# Fitting a nanobody to a charged helical surface

A helical surface rich in lysine, arginine and carboxylates poses an awkward chemical problem. A binder must compensate for the water it strips from each charge, and much of the available nonpolar surface is merely the stems of flexible side chains. The site here was of that kind, on a bacterial ketopantoate reductase C-terminal domain-containing protein.

Target sequence: MKILKNPFWEKFLLISAFSGVGAVTRVPIGIIRSFPETRKLLNDAMKEVMQVANARGVNLDQISLKKTWDFFDNLPPQGTASMQRDIMDGKPSELESQTGTIVRYGKESNVPTPINTFIYNSLLPVEKIARGLLNIAG

Starting nanobody: QVKLEESGGGLVQAGGSLRLSCAASGSTFSDIDMGWFRQAPGKEREFVADISSSGSIKYYADSVKGRFTIYRDNYKNTVYLQMNSLKPEDTAVYYCNAWDVLTSKDYWGQGTQVTVSS

A model of the two together, with the target as the first chain:
Amino acid sequence: MKILKNPFWEKFLLISAFSGVGAVTRVPIGIIRSFPETRKLLNDAMKEVMQVANARGVNLDQISLKKTWDFFDNLPPQGTASMQRDIMDGKPSELESQTGTIVRYGKESNVPTPINTFIYNSLLPVEKIARGLLNIAG
Amino acid sequence: QVKLEESGGGLVQAGGSLRLSCAASGSTFSDIDMGWFRQAPGKEREFVADISSSGSIKYYADSVKGRFTIYRDNYKNTVYLQMNSLKPEDTAVYYCNAWDVLTSKDYWGQGTQVTVSS
């Protein structure tokens, strides 16, 4: 098994949470960070990623979370994640490698990830349709 | 403005326990992530534990995992740190931190001394 370093997990914290929340809300970072409900959703999605990282031996902490928020608060307000854009366009996305990774690692480490699991489950049908694995016509 | 008042510090022998408390006022407690940091003499302030505004997401530094427990009582506007199996290296001033996720603003208490003797 490949051992992942803190710089990877710091980038992954940012990318996976933003991608997941962006994909289910379908709005850019400017809305996500400004609307109290989605700002709290993004925060708690990131905290789940941090719990999973720590269960796997990677030290992410409150400093990592605050750095990530500084990044989000300084992004152009129209910013969107690539997984979010792919899902909105009906294209195959990185759902499995991003949100799916958090859910899988959470199960393996006995760490609850209810927010990321909800996001993953909610997006999985449209991901399968985009990949030709599920027929919308029923 | 959020104001934080820590209590519960003191002197304890190694292997002992203490419970720190931090009462918050001046904001809606349910929208505030709460946590604990500590600073030993000559060292930088380091993260100890954090709890989400809902109380459902908790996070600990590796050095305290399994020994310390963070929890909050939103009715009393108070966060707690139960510290068990204390070691001399836990000796530090412990600071309560409130982080308002909506504004990304930090608030800090004055600190409470915890001293663990051999």

All structures and outcomes below are a structural model's predictions, plausible but untested by experiment. Numbering runs sequentially along each chain and follows no antibody scheme.

At the start, the binder's Asp33 in CDR1 and Asp50 in CDR2 formed salt bridges with target Lys47, while its Ile57 lay against target Asp44, Lys47 and Gln51. In CDR3, Trp99 rested on target Lys66 and Trp69, and the Val101 backbone hydrogen-bonded to target Arg39.

## 1. L102M

With L102M applied in CDR3, binding was predicted to strengthen. Leucine had touched only target Pro36, whereas methionine also reached Arg39, probably because its longer, flexible chain could follow the arginine stem. At target Lys66, binder Ser104 gained a backbone hydrogen bond and binder Asp106 lost its salt bridge. This candidate became the current lead.

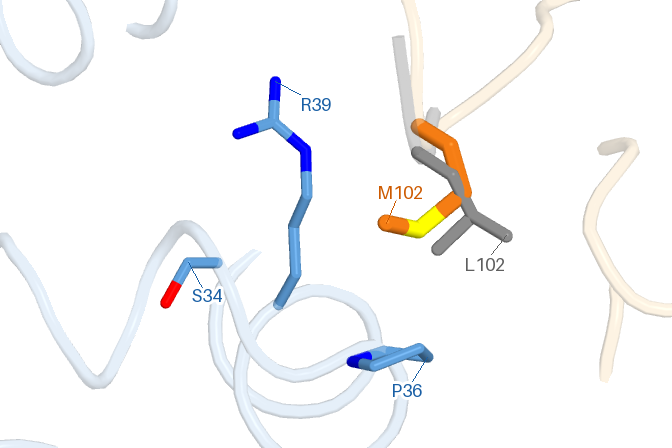
L102M beside target Ser34, Pro36 and Arg39, with the old side chain gray, the new one orange and target residues blue. In every panel, a dashed line is a polar contact in that particular model; the description keeps to bonds found in a majority of the models.

## 2. D31F, S52M and Y59F

D31F in CDR1, with S52M and Y59F in CDR2, disfavored predicted binding. Binder Phe31 still lay against target Lys40 but could not keep aspartate's salt bridge. Met52 packed against target Lys47, which serine had only grazed, and the ring at binder position 59 shifted from target Gln51 to Met50. The lost charge pair may have mattered, but no mutation was isolated. The current lead stayed.

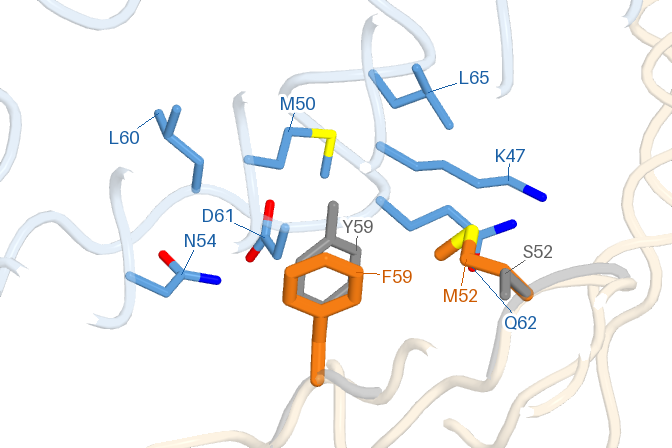
Y59F and S52M near target Lys47, Met50 and Asn54, with the old binder laid onto the new pose.

## 3. I32Y, S54G and S104Q

The candidate carrying I32Y, S54G and S104Q was computed as likely tighter than the current lead, and replaced it. In CDR3, Ser104 had hydrogen-bonded to target Arg39 and Lys66. The longer glutamine instead lay on target Trp69 and hydrogen-bonded to Asp70 and Asp73, natural partners for an amide donor.

Neither Tyr32 in CDR1 nor Gly54 in CDR2 held a steady contact, so Gln104 was the plausible contributor, though effects on loop shape could not be excluded. Binder Lys58 also gained a backbone hydrogen bond to target Gln51.

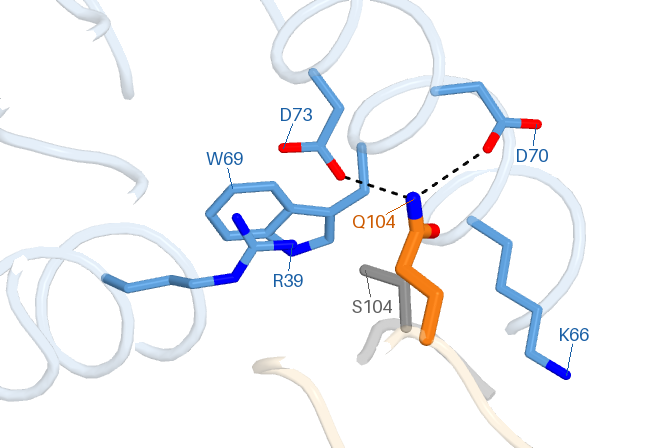
S104Q among target Arg39, Lys66, Trp69, Asp70 and Asp73.

## 4. I57N

With I57N in CDR2, the modelled complex seemed far more loosely bound, and the mutation was dropped. Isoleucine had packed against target Asp44, Lys47 and Gln51, while asparagine only brushed Asp44 and Glu48. These polar residues apparently offered their carbon stems as a small hydrophobic patch, which an amide covered poorly.

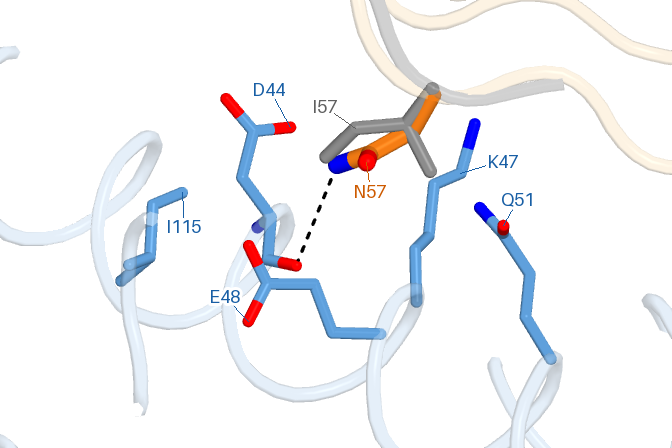
I57N beside target Asp44, Lys47, Glu48 and Gln51.

## 5. M102I and D106A

The CDR3 pair M102I and D106A was strongly unfavorable in the prediction and was not kept. Branched Ile102 retained target Pro36 but missed Arg39. Ala106 removed the salt bridge to target Lys66, which had reappeared in the current lead. Binder Trp99 also lost target Lys66, and binder Gln104 its bond to target Asp70, suggesting a wider loosening of the loop that either mutation could have caused.

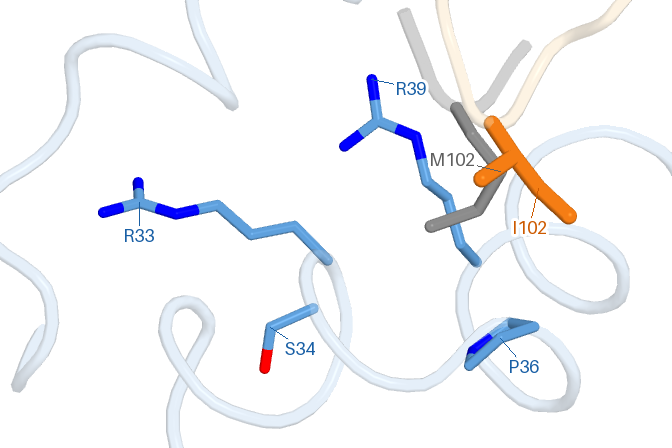
M102I near target Arg33, Ser34, Pro36 and Arg39.

## 6. D50T and M102I

For the D50T and M102I variant, predicted affinity decreased sharply, leaving the current lead in place. Previously, Asp50 in CDR2 had paired with target Lys47, and Met102 in CDR3 had covered target Pro36 and Arg39. The candidate could not be placed reliably, so its contacts were unknown. Neutral threonine cannot form that salt bridge, but M102I, shared with the previous candidate, was also suspect.

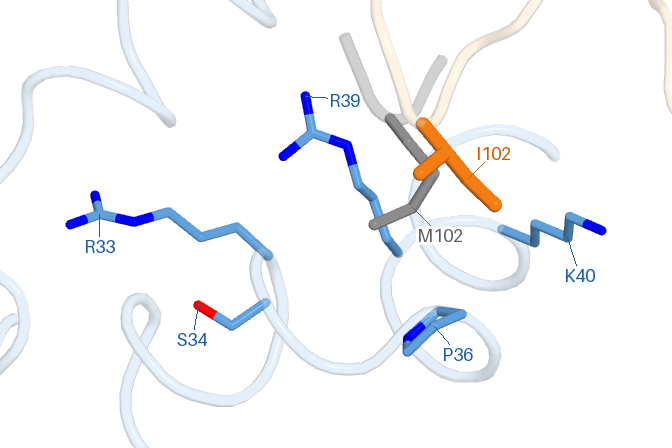
M102I with target Pro36, Arg39 and Lys40.

## 7. D33T and W99G

When D33T in CDR1 and W99G in CDR3 were applied, binding was expected to weaken greatly, and both were discarded. No dependable pose emerged. Binder Asp33 had engaged target Asn43 and Lys47 despite the nearby negative charge of Asp44, and binder Trp99 had covered target Leu65, Lys66 and Trp69. Lost charge, lost packing or glycine's flexibility could each have contributed.

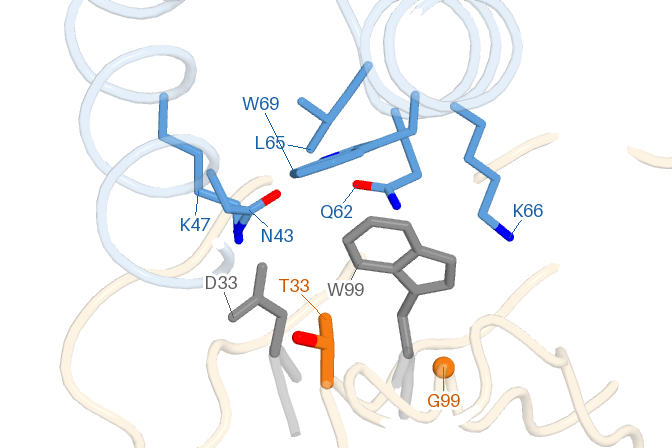
W99G and D33T near target Asn43, Lys47, Leu65, Lys66 and Trp69.

## 8. D33E and W99F

At the same binder positions, D33E and W99F strongly disfavored modelled binding and were not retained. The pair preserved the acid facing target Lys47 and a ring facing target Trp69, yet again gave no trustworthy pose. Glutamate's extra methylene may have misplaced the carboxylate, though the smaller ring remained another explanation.

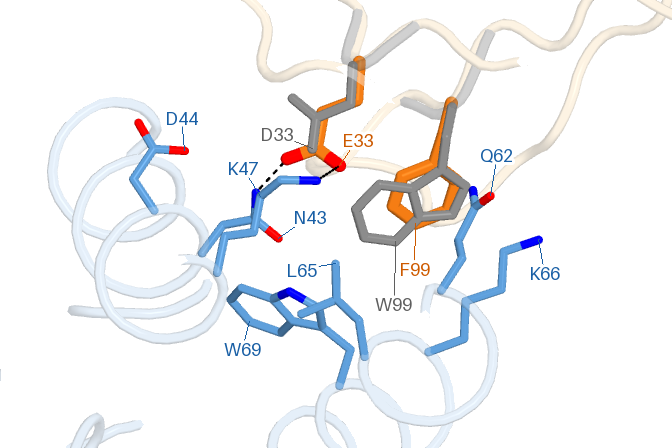
D33E and W99F among target Asn43, Asp44, Lys47, Lys66 and Trp69.

## 9. S53W

The S53W candidate was computed as likely looser than the current lead and was set aside. In CDR2, serine had only skimmed target Lys40, whereas tryptophan packed against it and hydrogen-bonded to target Asp44. Binder Asp31 also regained a salt bridge to that lysine. These added contacts did not explain the result.

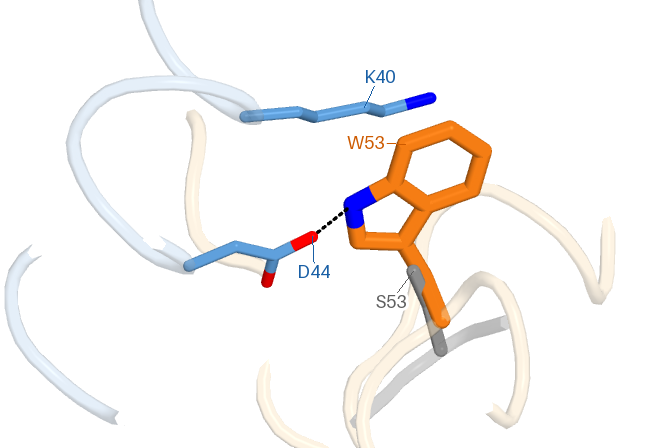
S53W beside target Lys40 and Asp44.

## 10. S52D

With S52D in CDR2, the predicted complex seemed more loosely bound, so serine stayed. It had lightly touched target Asp44 and Lys47. Aspartate made a salt bridge to target Lys40 but also approached target Asp44, and repulsion between the carboxylates probably outweighed the new pair.

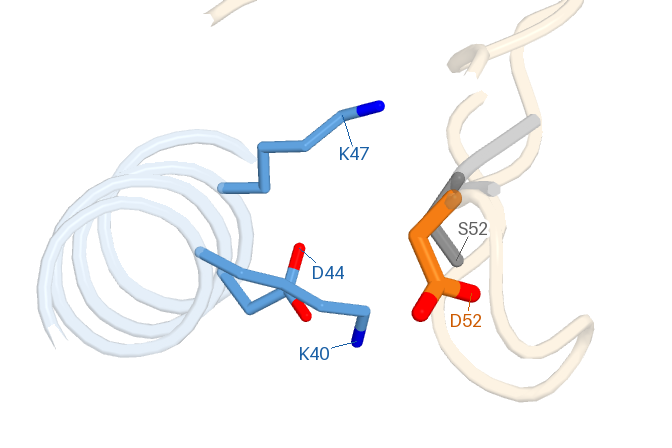
S52D among target Lys40, Asp44 and Lys47.

## 11. G55F and Y59V

The CDR2 pair G55F and Y59V was predicted to be favorable and entered the current lead. Where glycine had made no lasting contact, binder Phe55 packed against target Leu41, Asp44 and Ile115, with a backbone hydrogen bond to that aspartate. The smaller Val59 kept target Lys47 but gave up Met50.

Binder Ser52 gained a hydrogen bond to target Asp44, and binder Asp31 paired again with target Lys40. Covering the two aliphatic target residues with a ring seemed the likeliest benefit, although G55F was never tried alone.

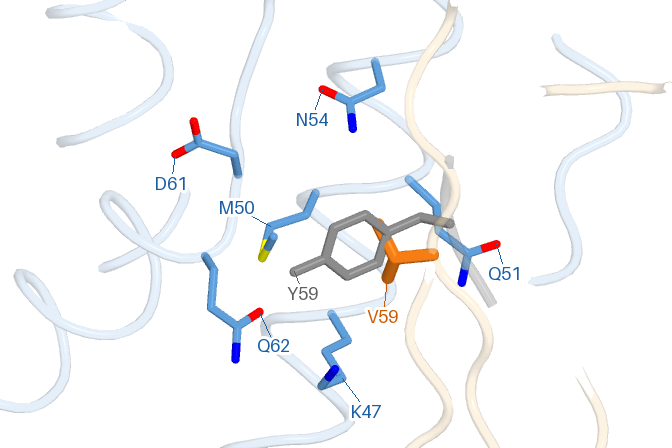
Y59V near target Lys47, Met50 and Gln51.

## 12. M102L

For the M102L reversion in CDR3, predicted affinity was roughly maintained, and the current lead kept methionine. Leucine lost target Pro36 and only grazed Arg39, but binder Val101 picked up packing on that arginine, perhaps compensating. Methionine's earlier advantage thus appeared to depend on its surroundings.

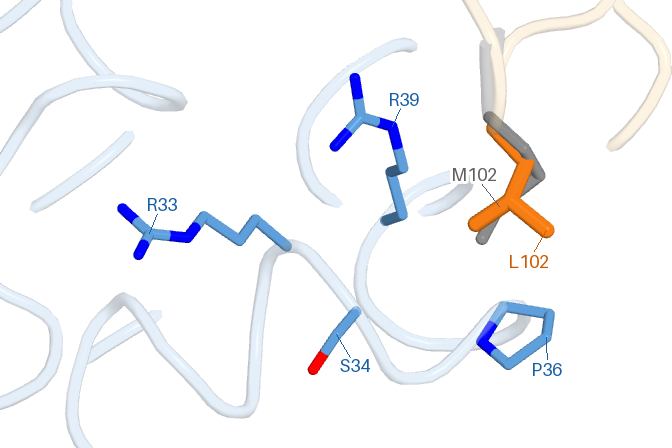
M102L beside target Ser34, Pro36 and Arg39.

## 13. V101L, M102H and Q104K

When V101L, M102H and Q104K were applied in CDR3, binding was expected to persist about unchanged. Leu101 added packing on target Arg39 and Lys40, while His102 kept target Pro36 but lost Arg39. Lys104 replaced the hydrogen bonds to target Asp70 and Asp73 with salt bridges. Gains and losses may have cancelled, and exposed salt bridges often yield little after desolvation. None was carried forward.

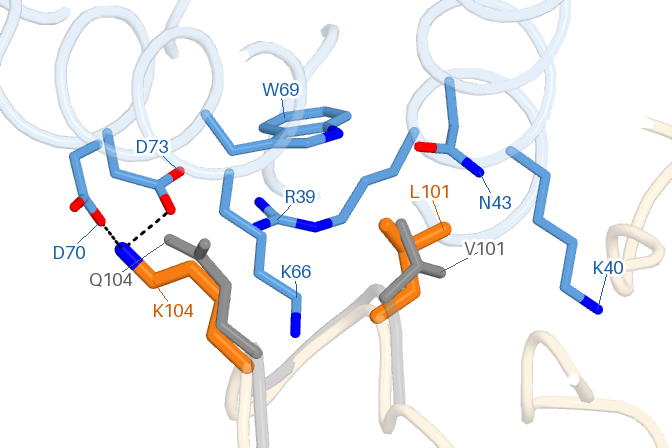
V101L and Q104K among target Arg39, Lys40, Trp69, Asp70 and Asp73.

## 14. I57R, W99F and V101F

I57R in CDR2, with W99F and V101F in CDR3, heavily disfavored computed binding, and the current lead stood. Without a reliable pose, only the old contacts offered clues. Arginine brought a positive charge where isoleucine had lain against target Lys47, and phenylalanine may have crowded valine's place by target Asn43 and Trp69. W99F could also have contributed.

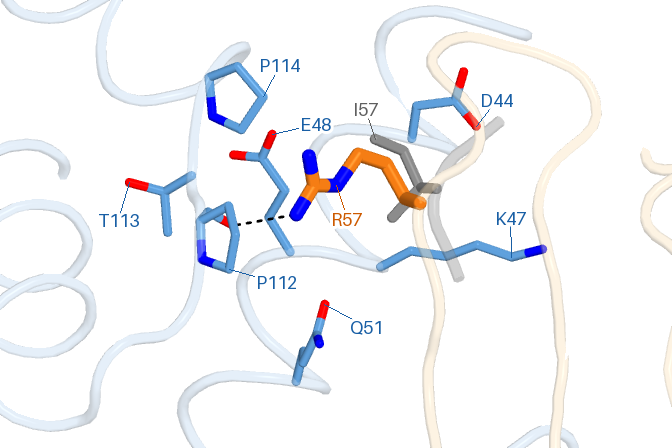
I57R near target Asp44, Lys47, Glu48 and Gln51.

## 15. I57V and W99T

The I57V and W99T candidate was predicted to bind more tightly and became the current lead. In CDR2, Val57 kept target Asp44 but lost Lys47, Glu48 and Ile115. In CDR3, Thr99 merely brushed target Lys66, giving up tryptophan's broad contact.

Elsewhere, binder Val59, Val101 and Met102 gained packing on target Met50, Arg39 and Ser34, respectively, although binder Asp31 lost its salt bridge. Smaller side chains may have let the loops settle differently, but the contacts did not clearly explain the gain.

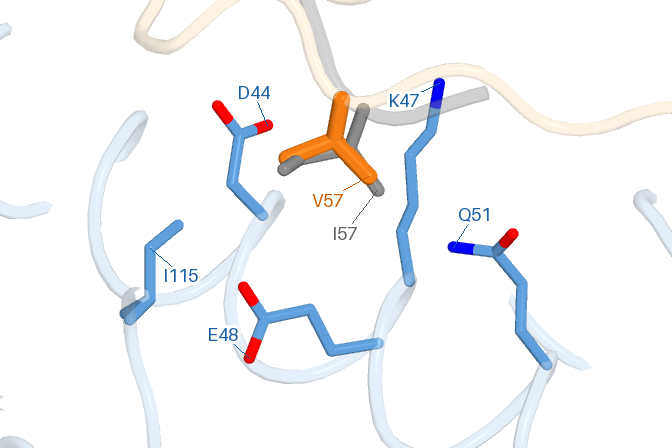
I57V beside target Asp44, Lys47, Glu48 and Ile115.

## The resulting design and the target's preferences

Candidate 15 was the best overall, with predicted binding far better than at the start. It carried I32Y, S54G, G55F, I57V, Y59V, W99T, L102M and S104Q.

Final sequence: QVKLEESGGGLVQAGGSLRLSCAASGSTFSDYDMGWFRQAPGKEREFVADISSGFSVKVYADSVKGRFTIYRDNYKNTVYLQMNSLKPEDTAVYYCNATDVMTQKDYWGQGTQVTVSS

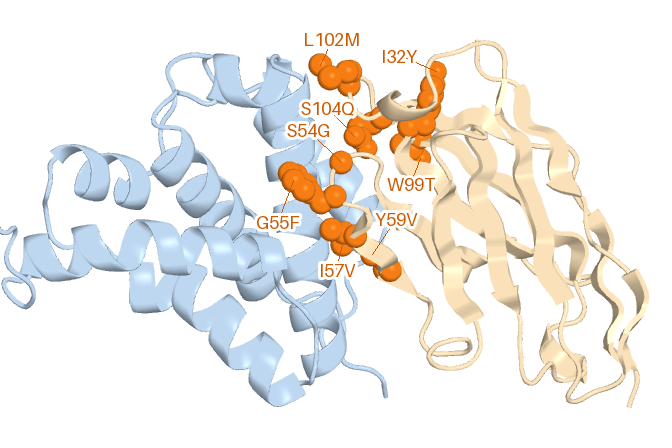
The whole final complex, with the target pale blue, the binder pale orange and side chains that differ from the start as orange spheres.

The predictions favored keeping binder Asp33 and Asp50 around target Lys47, although each was replaced only alongside another mutation. In CDR2 they favored nonpolar cover: Phe55 over target Leu41 and Ile115, an aliphatic residue at 57 against target Asp44, and Val59 against target Lys47, Met50 and Gln51. Small, neutral serines suited binder positions 52 and 53.

In CDR3, the favored arrangement held target Arg39 through backbone hydrogen bonds from binder Val101 and Met102, with leucine a comparable option at 102 in a later lead. It also placed a long polar side chain at 104 beside target Trp69 and paired binder Asp106 with target Lys66. A large ring at binder position 99 was dispensable, at least with threonine there and valine at 57.

The clearest things to avoid in the binder were asparagine at 57, tryptophan at 53 and an acid at 52 beside target Asp44. Combinations containing M102I or W99F also fared poorly. Overall, the predictions favored well-placed nonpolar packing around the existing charge pairs, and extra contacts alone did not ensure a gain.